Redesigning a minibinder against a Thermofilum OB domain-containing protein

The binder covered a mixed surface on its target, an OB domain-containing protein from Thermofilum. A loop near the target's N-terminus and a neighbouring helix offered nonpolar side chains and accessible backbone, while a patch of lysines and arginines offered positive charge. All structures and binding effects described here were computed, and only experiments could confirm them.

Target sequence: MEIVLDAYLKVRVSEITLESIVSEGPNYYLVVSWKGLKLKTRKVCTVGFVESVSEGSRFTDVILGHEGALVLVRVWPDRSVHDSVAGISAGDAVKVLGTLRVFREQVYISPLVLRKVRPEYISEFVRRIEGDREAIFASLVERMPAGENTLKAGKSI

Starting binder, 87 residues: EFKKMTPEAYEEIKKAIAKFLKREARKGTGTVESFVRFIRRLAKKMNFDIEDVSAVFEDFLDSEDYDKYDASERALIRRLLAFMFLQ

Backbone model:
Amino acid sequence: MEIVLDAYLKVRVSEITLESIVSEGPNYYLVVSWKGLKLKTRKVCTVGFVESVSEGSRFTDVILGHEGALVLVRVWPDRSVHDSVAGISAGDAVKVLGTLRVFREQVYISPLVLRKVRPEYISEFVRRIEGDREAIFASLVERMPAGENTLKAGKSI
Amino acid sequence: EFKKMTPEAYEEIKKAIAKFLKREARKGTGTVESFVRFIRRLAKKMNFDIEDVSAVFEDFLDSEDYDKYDASERALIRRLLAFMFLQ
């Protein structure tokens, strides 16, 4: 069962691979297999420790590492939080929210949010991945993907 | 045309979202529709791309600050998160 998401899906760095990317028009989607589901998204959230920062004239490349895997984050000053990049160094724990791009068969994240986090957040992240996916699965079981889910406040009758 | 996502812009959007969530949770009136309307109004008022405002909101919901919210605020946040993952 394939579920198309319009939210920043938490993923492991190791899940962001060229083999897991599908092209649809101008967009690149990551497809993640989880418990018999295929979760499809163009928006990803991930974390890692900075392996390197390579500042160029047009953009800055940040390599993030987590669990032995690497991902490229490419920062353009006019689109992303540039000041956050200026304060990011090798060894920093960071979180990124962004969209996927492919250039010359290399996958990278085009970030909208790139910020430092506590190192403990990196350790917690895998549990947060699983928690989100369990919530998605539970929501599918409760309802078919056909419309507004009316949420009741605690005082609603 | 839209304003750029600077650190100052990020914090401004985050504060507006936090204020909205606290207000709606206290009233017990928060709905998906009221949140979508708020996000649209915020993006238009501040001249941000709605995608940028949505990214800040999703980051906020998953920040270290999330643990500071009380049970009613967290219940509202969970309802909004469940909606945002499904189209």

The starting binder met the basic patch with its third helix and the following loop. Its Asp59 paired with target Lys95 and Arg115, and its Asp62 with target Lys10, Lys95 and Arg128. From the fourth helix, binder Phe85 rested against target Leu5, Ala7, Leu9, Asp132 and Ile136. Each variant was made by mutating the incumbent, meaning the best binder up to that point.

Glutamate 58 to lysine, leucine 81 to methionine and leucine 86 to histidine were together predicted to impair binding severely. Binder Glu58 had hydrogen-bonded to the backbone of target Tyr8, and binder Leu86 had lain against target Ser139, Leu140 and Arg143, while position 81 had no consistent partner. The variant could not be placed reliably, leaving its new contacts unknown.

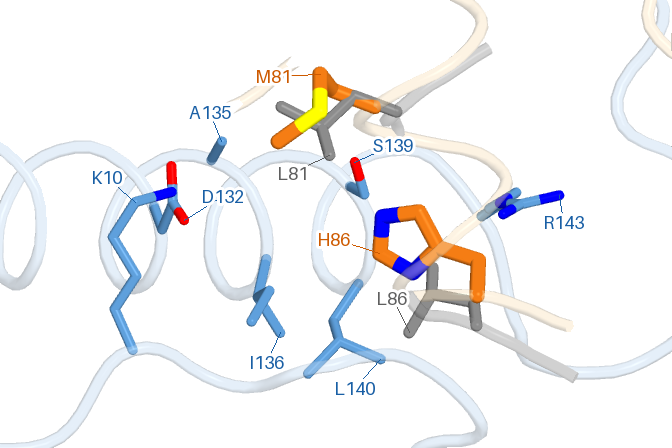
Leucine 86 to histidine and leucine 81 to methionine are overlaid on the earlier pose, with old side chains gray, new ones orange and target residues, including Ile136 and Arg143, blue. Each close-up shows one of several predicted models, with close polar atoms joined by dashes; the text counts only contacts that most of the models share.

Leucine 86 to tryptophan left predicted affinity about level. The larger ring kept the leucine's partners on the target helix and also reached target Leu151, while binder Glu64 lost its salt bridge to target Arg118. Extra bulk here brought no net benefit.

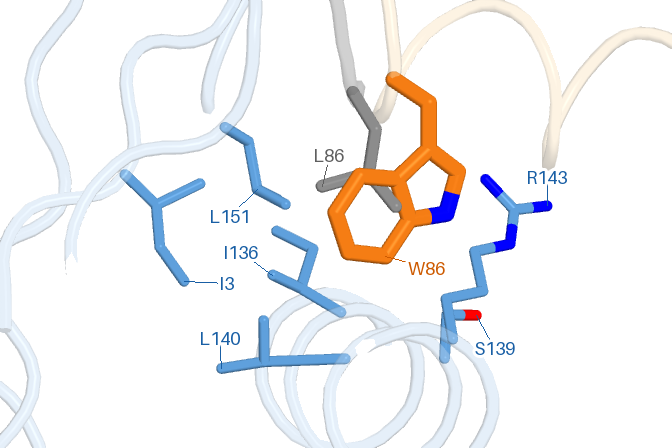
Leucine 86 to tryptophan is shown beside target Ser139, Leu140, Arg143 and Leu151.

With glutamate 58 to lysine alone, predicted affinity fell steeply. The glutamate, in the third helix, had fitted against target Ala7 and Tyr8, whereas the lysine variant had no dependable pose. This mutation was therefore sufficient to account for the earlier triple's result, perhaps because a positive charge sat poorly so near the basic patch.

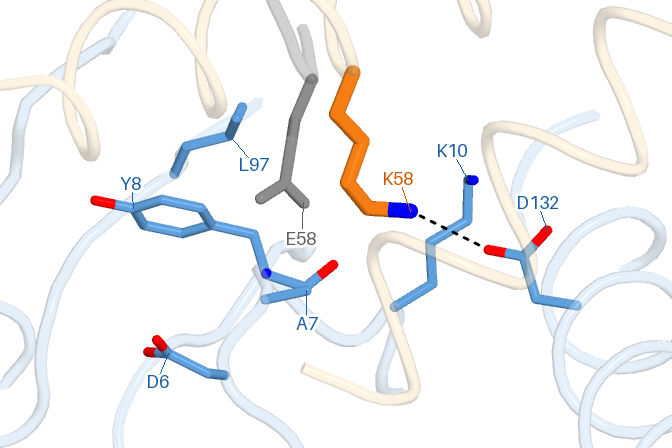
Glutamate 58 to lysine is shown with target Ala7, Tyr8 and Lys10.

Methionine 5 to proline with phenylalanine 85 to tyrosine had essentially no predicted effect. The tyrosine kept most of the ring's packing, and its hydroxyl allowed hydrogen bonds to target Asp132 and the backbone of target Tyr8. In the binder's N-terminal loop, proline gave up a faint contact with target Ser80. A gain and a loss may have cancelled, but neither mutation was tested alone.

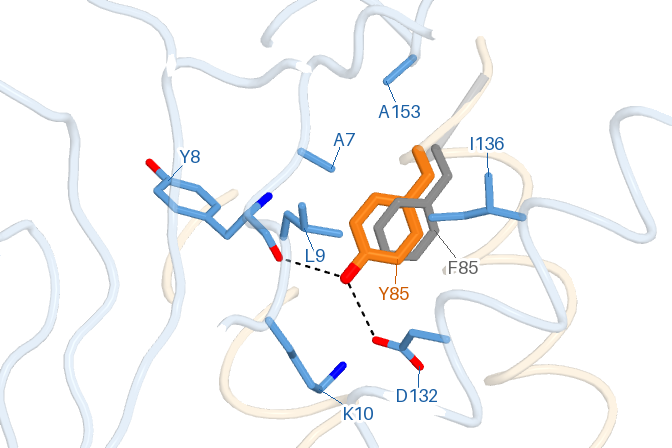
Phenylalanine 85 to tyrosine appears among target Tyr8, Leu9, Asp132 and Ile136.

Glutamate 64 to arginine was roughly equal to the incumbent by the score. A salt bridge from this binder loop to target Arg118 became a meeting of like charges, and the binder shifted, costing its Asp62 backbone hydrogen bonds to target Lys95 and Tyr121. The contacts did not explain why this was tolerated.

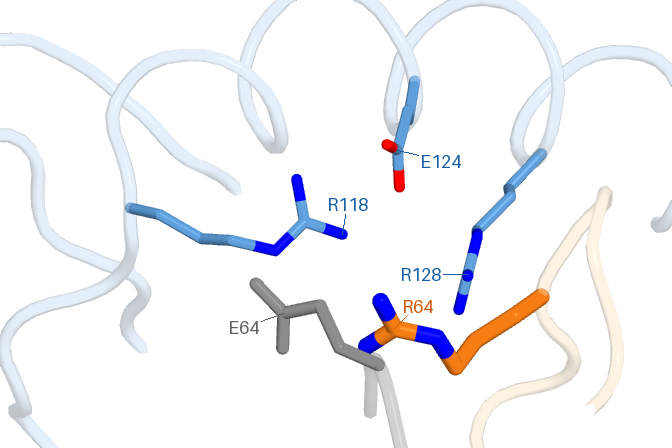
Glutamate 64 to arginine is shown near target Arg118, Glu124 and Arg128, with the old binder overlaid on the new pose.

Predicted binding also held steady with glutamate 51 to glutamine and alanine 55 to glycine, both in the third helix. Position 51 exchanged salt bridges with target Arg42 and Lys43 for a hydrogen bond to target Asp6. Glycine lost most of the packing that alanine's methyl group had made with target Tyr8 and Leu112. These contacts thus seemed replaceable.

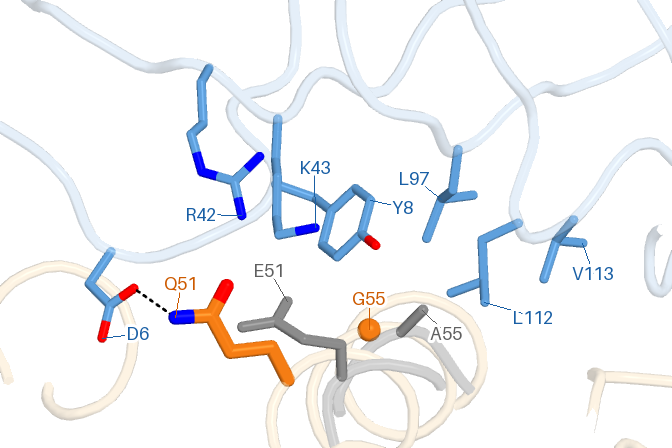
Glutamate 51 to glutamine and alanine 55 to glycine face target Asp6, Tyr8, Arg42, Lys43 and Leu112.

A variant combining methionine 5 to tyrosine, alanine 55 to asparagine and phenylalanine 85 to methionine was predicted to bind far more weakly. No trustworthy pose emerged. Asparagine may have crowded target Tyr8 and Leu112, or flexible methionine may have been a poor substitute for the flat ring at 85, but the causes could not be separated.

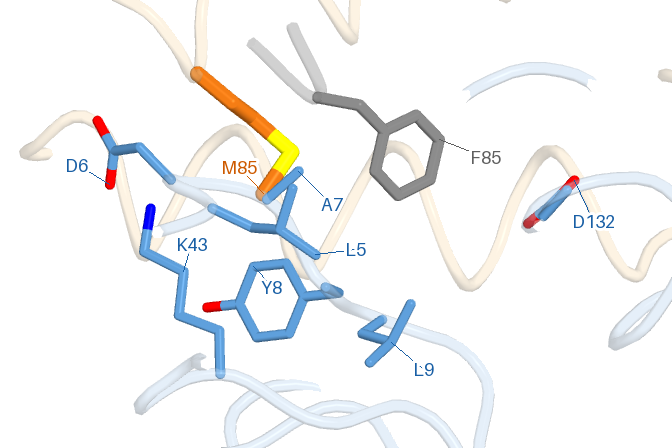
Phenylalanine 85 to methionine is overlaid on the earlier pose beside target Leu5, Ala7, Leu9 and Asp132.

Serine 63 to aspartate with phenylalanine 85 to tyrosine was predicted to bind far more tightly, and replaced the starting design as incumbent. Binder Tyr85 again hydrogen-bonded to target Tyr8 and Asp132, and in a shifted pose its backbone bonded to that of target Gly154. Loop position 63, which had only grazed target Arg115, now made a backbone hydrogen bond to target Arg128, and its added negative charge plausibly suited the basic patch. Since tyrosine had brought no gain alongside proline 5, the credit belonged to the pair.

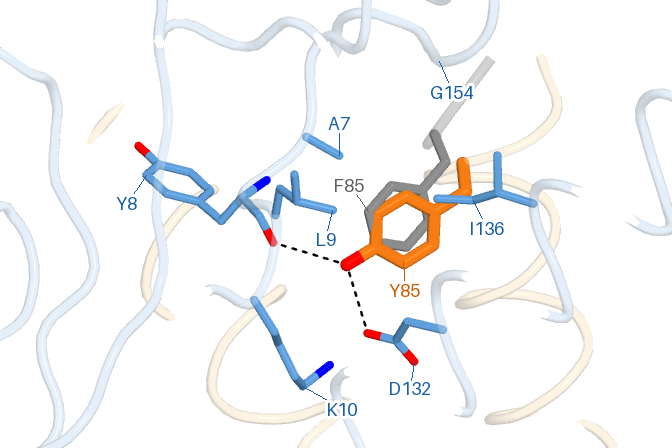
Phenylalanine 85 to tyrosine is shown with target Tyr8, Asp132, Ile136 and Gly154.

For aspartate 65 to serine, the predicted effect was strongly negative. This loop aspartate had only brushed target Arg118, and serine found no lasting partner. The binder moved, losing hydrogen bonds to target Ser80. Charges attract without close packing, so the aspartate may have contributed more than its slight contact suggested.

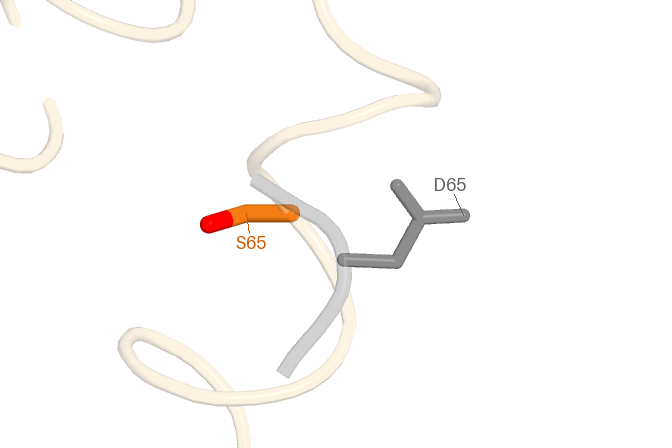
Aspartate 65 to serine is shown with the old binder overlaid on the new pose and no target residue near enough to draw.

Valine 36 to arginine with glutamate 58 to tyrosine made little difference to predicted affinity. Position 36, in the second helix, lost a marginal contact with target Ile157. Binder Tyr58 still lay against target Ala7 and Tyr8, though without the backbone hydrogen bond, suggesting that this position did not strictly need an acid.

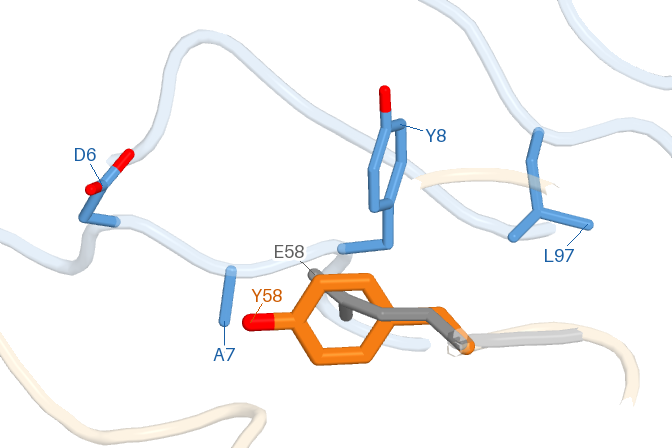
Glutamate 58 to tyrosine appears beside target Asp6, Ala7, Tyr8 and Leu97.

Lysine 4 to aspartate with phenylalanine 83 to leucine was far inferior by the score. Position 4 switched its hydrogen bonding from target Asp78 to Ser80, and position 83 moved from target Lys155 to Ser139 and Arg143. In the altered pose, binder Tyr10 lost its hold on target Arg115. The new contacts apparently did not repay those lost, though either mutation could have been responsible.

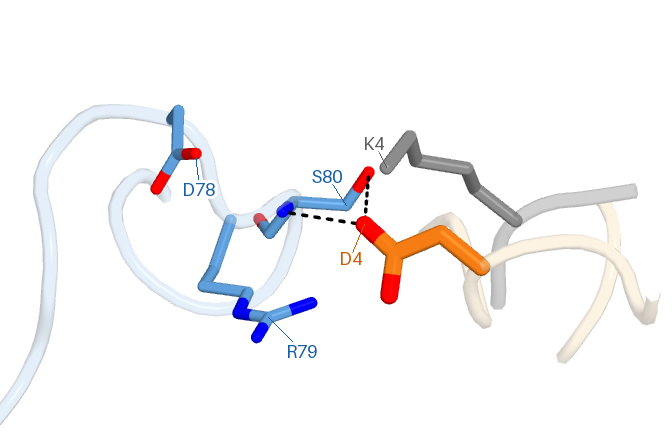
Lysine 4 to aspartate is shown near target Asp78, Arg79 and Ser80, with the old binder overlaid on the new pose.

Aspartate 62 to glutamate, aspartate 65 to tyrosine and tyrosine 85 to glutamate were jointly predicted to impair binding greatly. The longer acid at 62 kept salt bridges to target Lys95 and Arg128 but lost target Lys10. Binder Tyr65 made no stable contact, and binder Glu85 scarcely reached the target, forfeiting the ring's packing and bringing an acid toward target Asp132. Any of these could have contributed.

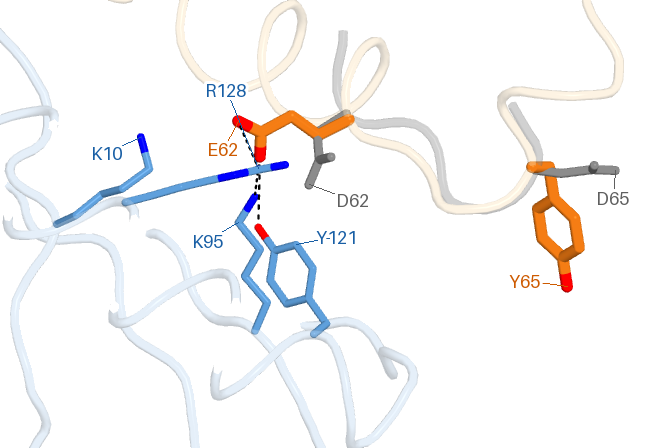
Aspartate 62 to glutamate and aspartate 65 to tyrosine appear with target Lys10, Lys95, Tyr121 and Arg128, the old binder overlaid on the new pose.

After aspartate 62 to asparagine and tyrosine 85 to arginine, predicted affinity fell sharply. Asparagine resembles aspartate in shape but lacks its charge, and the salt bridges at 62 vanished. Binder Arg85 paired with target Asp132, yet also sat close to the positive target Lys10. That new bridge probably could not offset losing both the charge network and the aromatic ring.

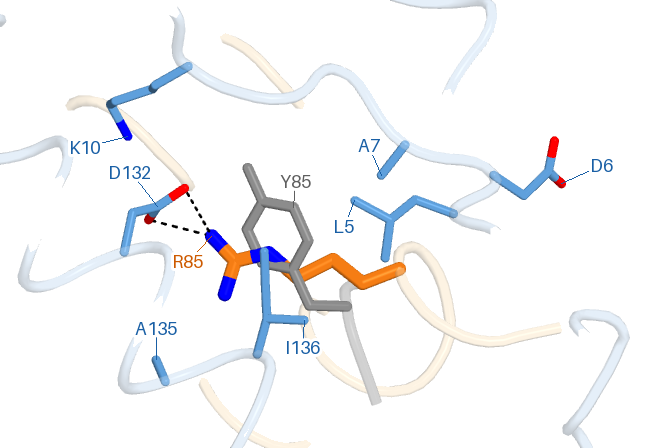
Tyrosine 85 to arginine is shown among target Ala7, Lys10, Asp132 and Ile136.

Methionine 5 to leucine, glutamate 58 to glutamine and methionine 84 to leucine were predicted to improve binding, and all three entered the incumbent. Binder Leu5 retained a backbone hydrogen bond to target Ser80 and reached target Leu112. Binder Gln58 preserved the bond to the target Tyr8 backbone without carrying a charge, and position 84, previously peripheral, settled against target Ile157. Better nonpolar packing was a plausible cause, but no mutation was isolated.

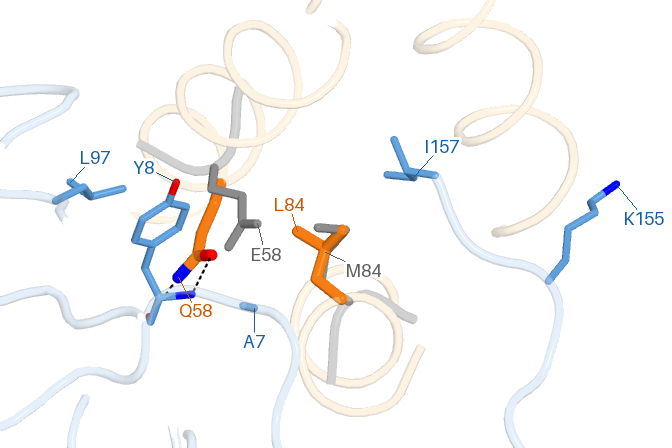
Glutamate 58 to glutamine and methionine 84 to leucine appear with target Ala7, Tyr8, Lys155 and Ile157.

Leucine 5 to arginine, aspartate 52 to glycine and leucine 81 to valine gave a variant predicted to bind much more weakly. Binder Arg5 touched target Ser80 but lost the hydrogen bond there and the packing with target Leu112, and the pose changed. Positions 52 and 81 had little target contact before or after. Glycine and valine favor helices less than the residues they replaced, so the binder's own helices may also have suffered.

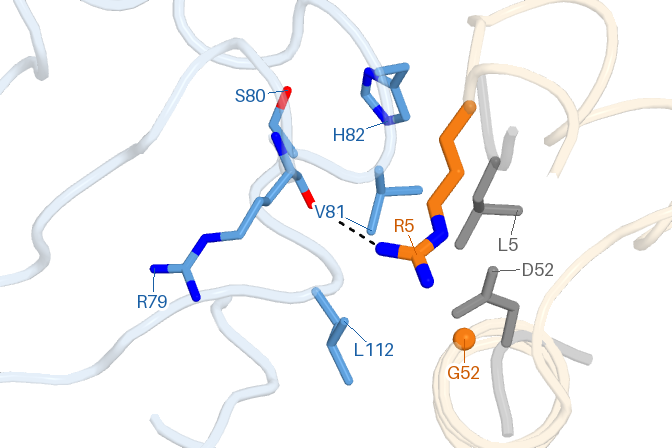
Leucine 5 to arginine and aspartate 52 to glycine are shown near target Ser80, Val81 and Leu112.

The predicted effect of leucine 5 to glutamate with tyrosine 85 to serine was large and negative. Binder Glu5 held no regular contact, and the small serine kept only target Ala7 from the tyrosine's broad set of partners. Serine also carries a hydroxyl, but presumably could neither fill the space nor reach target Asp132. Both losses may have mattered.

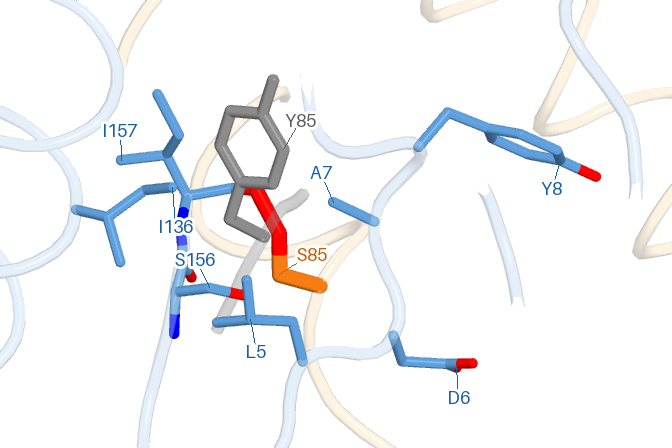
Tyrosine 85 to serine appears beside target Leu5, Ala7, Tyr8 and Ile136.

With alanine 82 to leucine, predicted affinity rose, and the mutation was kept. In the fourth helix, alanine had only skimmed target Ser139, whereas leucine nestled against target Ala135, Ile136 and Ser139. The added packing likely outweighed the loss of hydrogen bonds from binder Arg40 and Tyr85 to the backbones of target Ser156 and Tyr8, respectively.

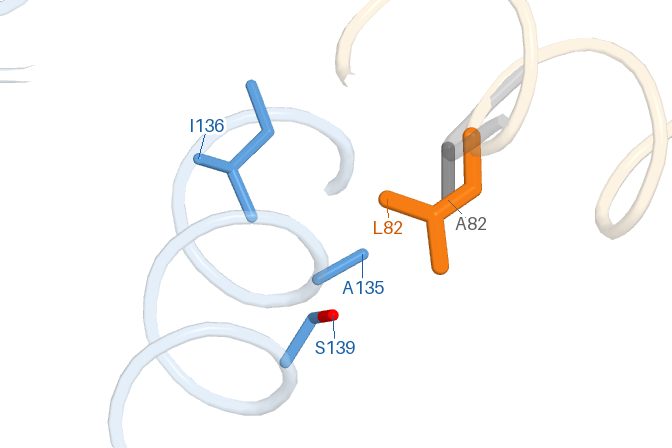
Alanine 82 to leucine is shown against target Ala135, Ile136 and Ser139.

This variant was the best overall, predicted to bind far more tightly than the start and modelled with a confident interface. It differed from the starting binder by Leu5, Gln58, Asp63, Leu82, Leu84 and Tyr85.

Final binder: EFKKLTPEAYEEIKKAIAKFLKREARKGTGTVESFVRFIRRLAKKMNFDIEDVSAVFQDFLDDEDYDKYDASERALIRRLLLFLYLQ

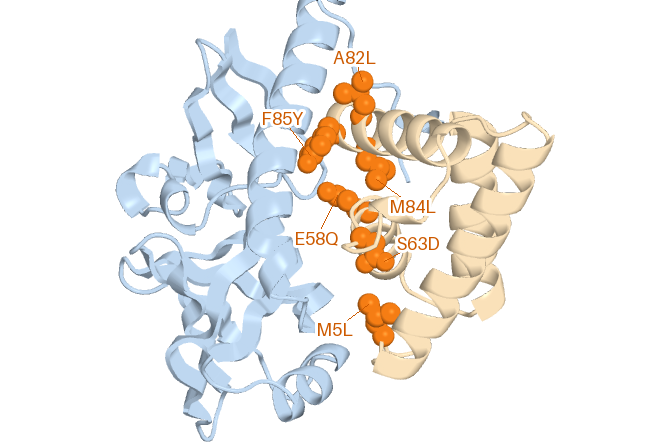
The whole final complex is shown with the target pale blue, the binder pale orange and side chains that differ from the start as orange spheres.

The predictions favored an acidic stretch facing the target's basic patch. In the final model, binder Asp59, Asp62, Asp63, Glu64 and Asp65 collectively paired with target Lys10, Lys95, Arg115, Arg118 and Arg128. Binder Asp62 was the best connected, and Asp65 was sensitive even when mutated alone, although position 64 had tolerated charge reversal in the starting design. On the fourth helix, the predictions favored an aromatic ring at 85, with tyrosine adding a hydrogen bond to target Asp132, and leucine at 82 against the target helix. Leucine sufficed at 86. Leucines at 5 and 84 and glutamine at 58 were favored as a group.

The clearest things to avoid were lysine at binder position 58 and loss of the acid at 65. Variants that replaced Asp62, removed the ring at 85 or put a charge at 5 were also predicted to bind far more weakly, although each carried other mutations too.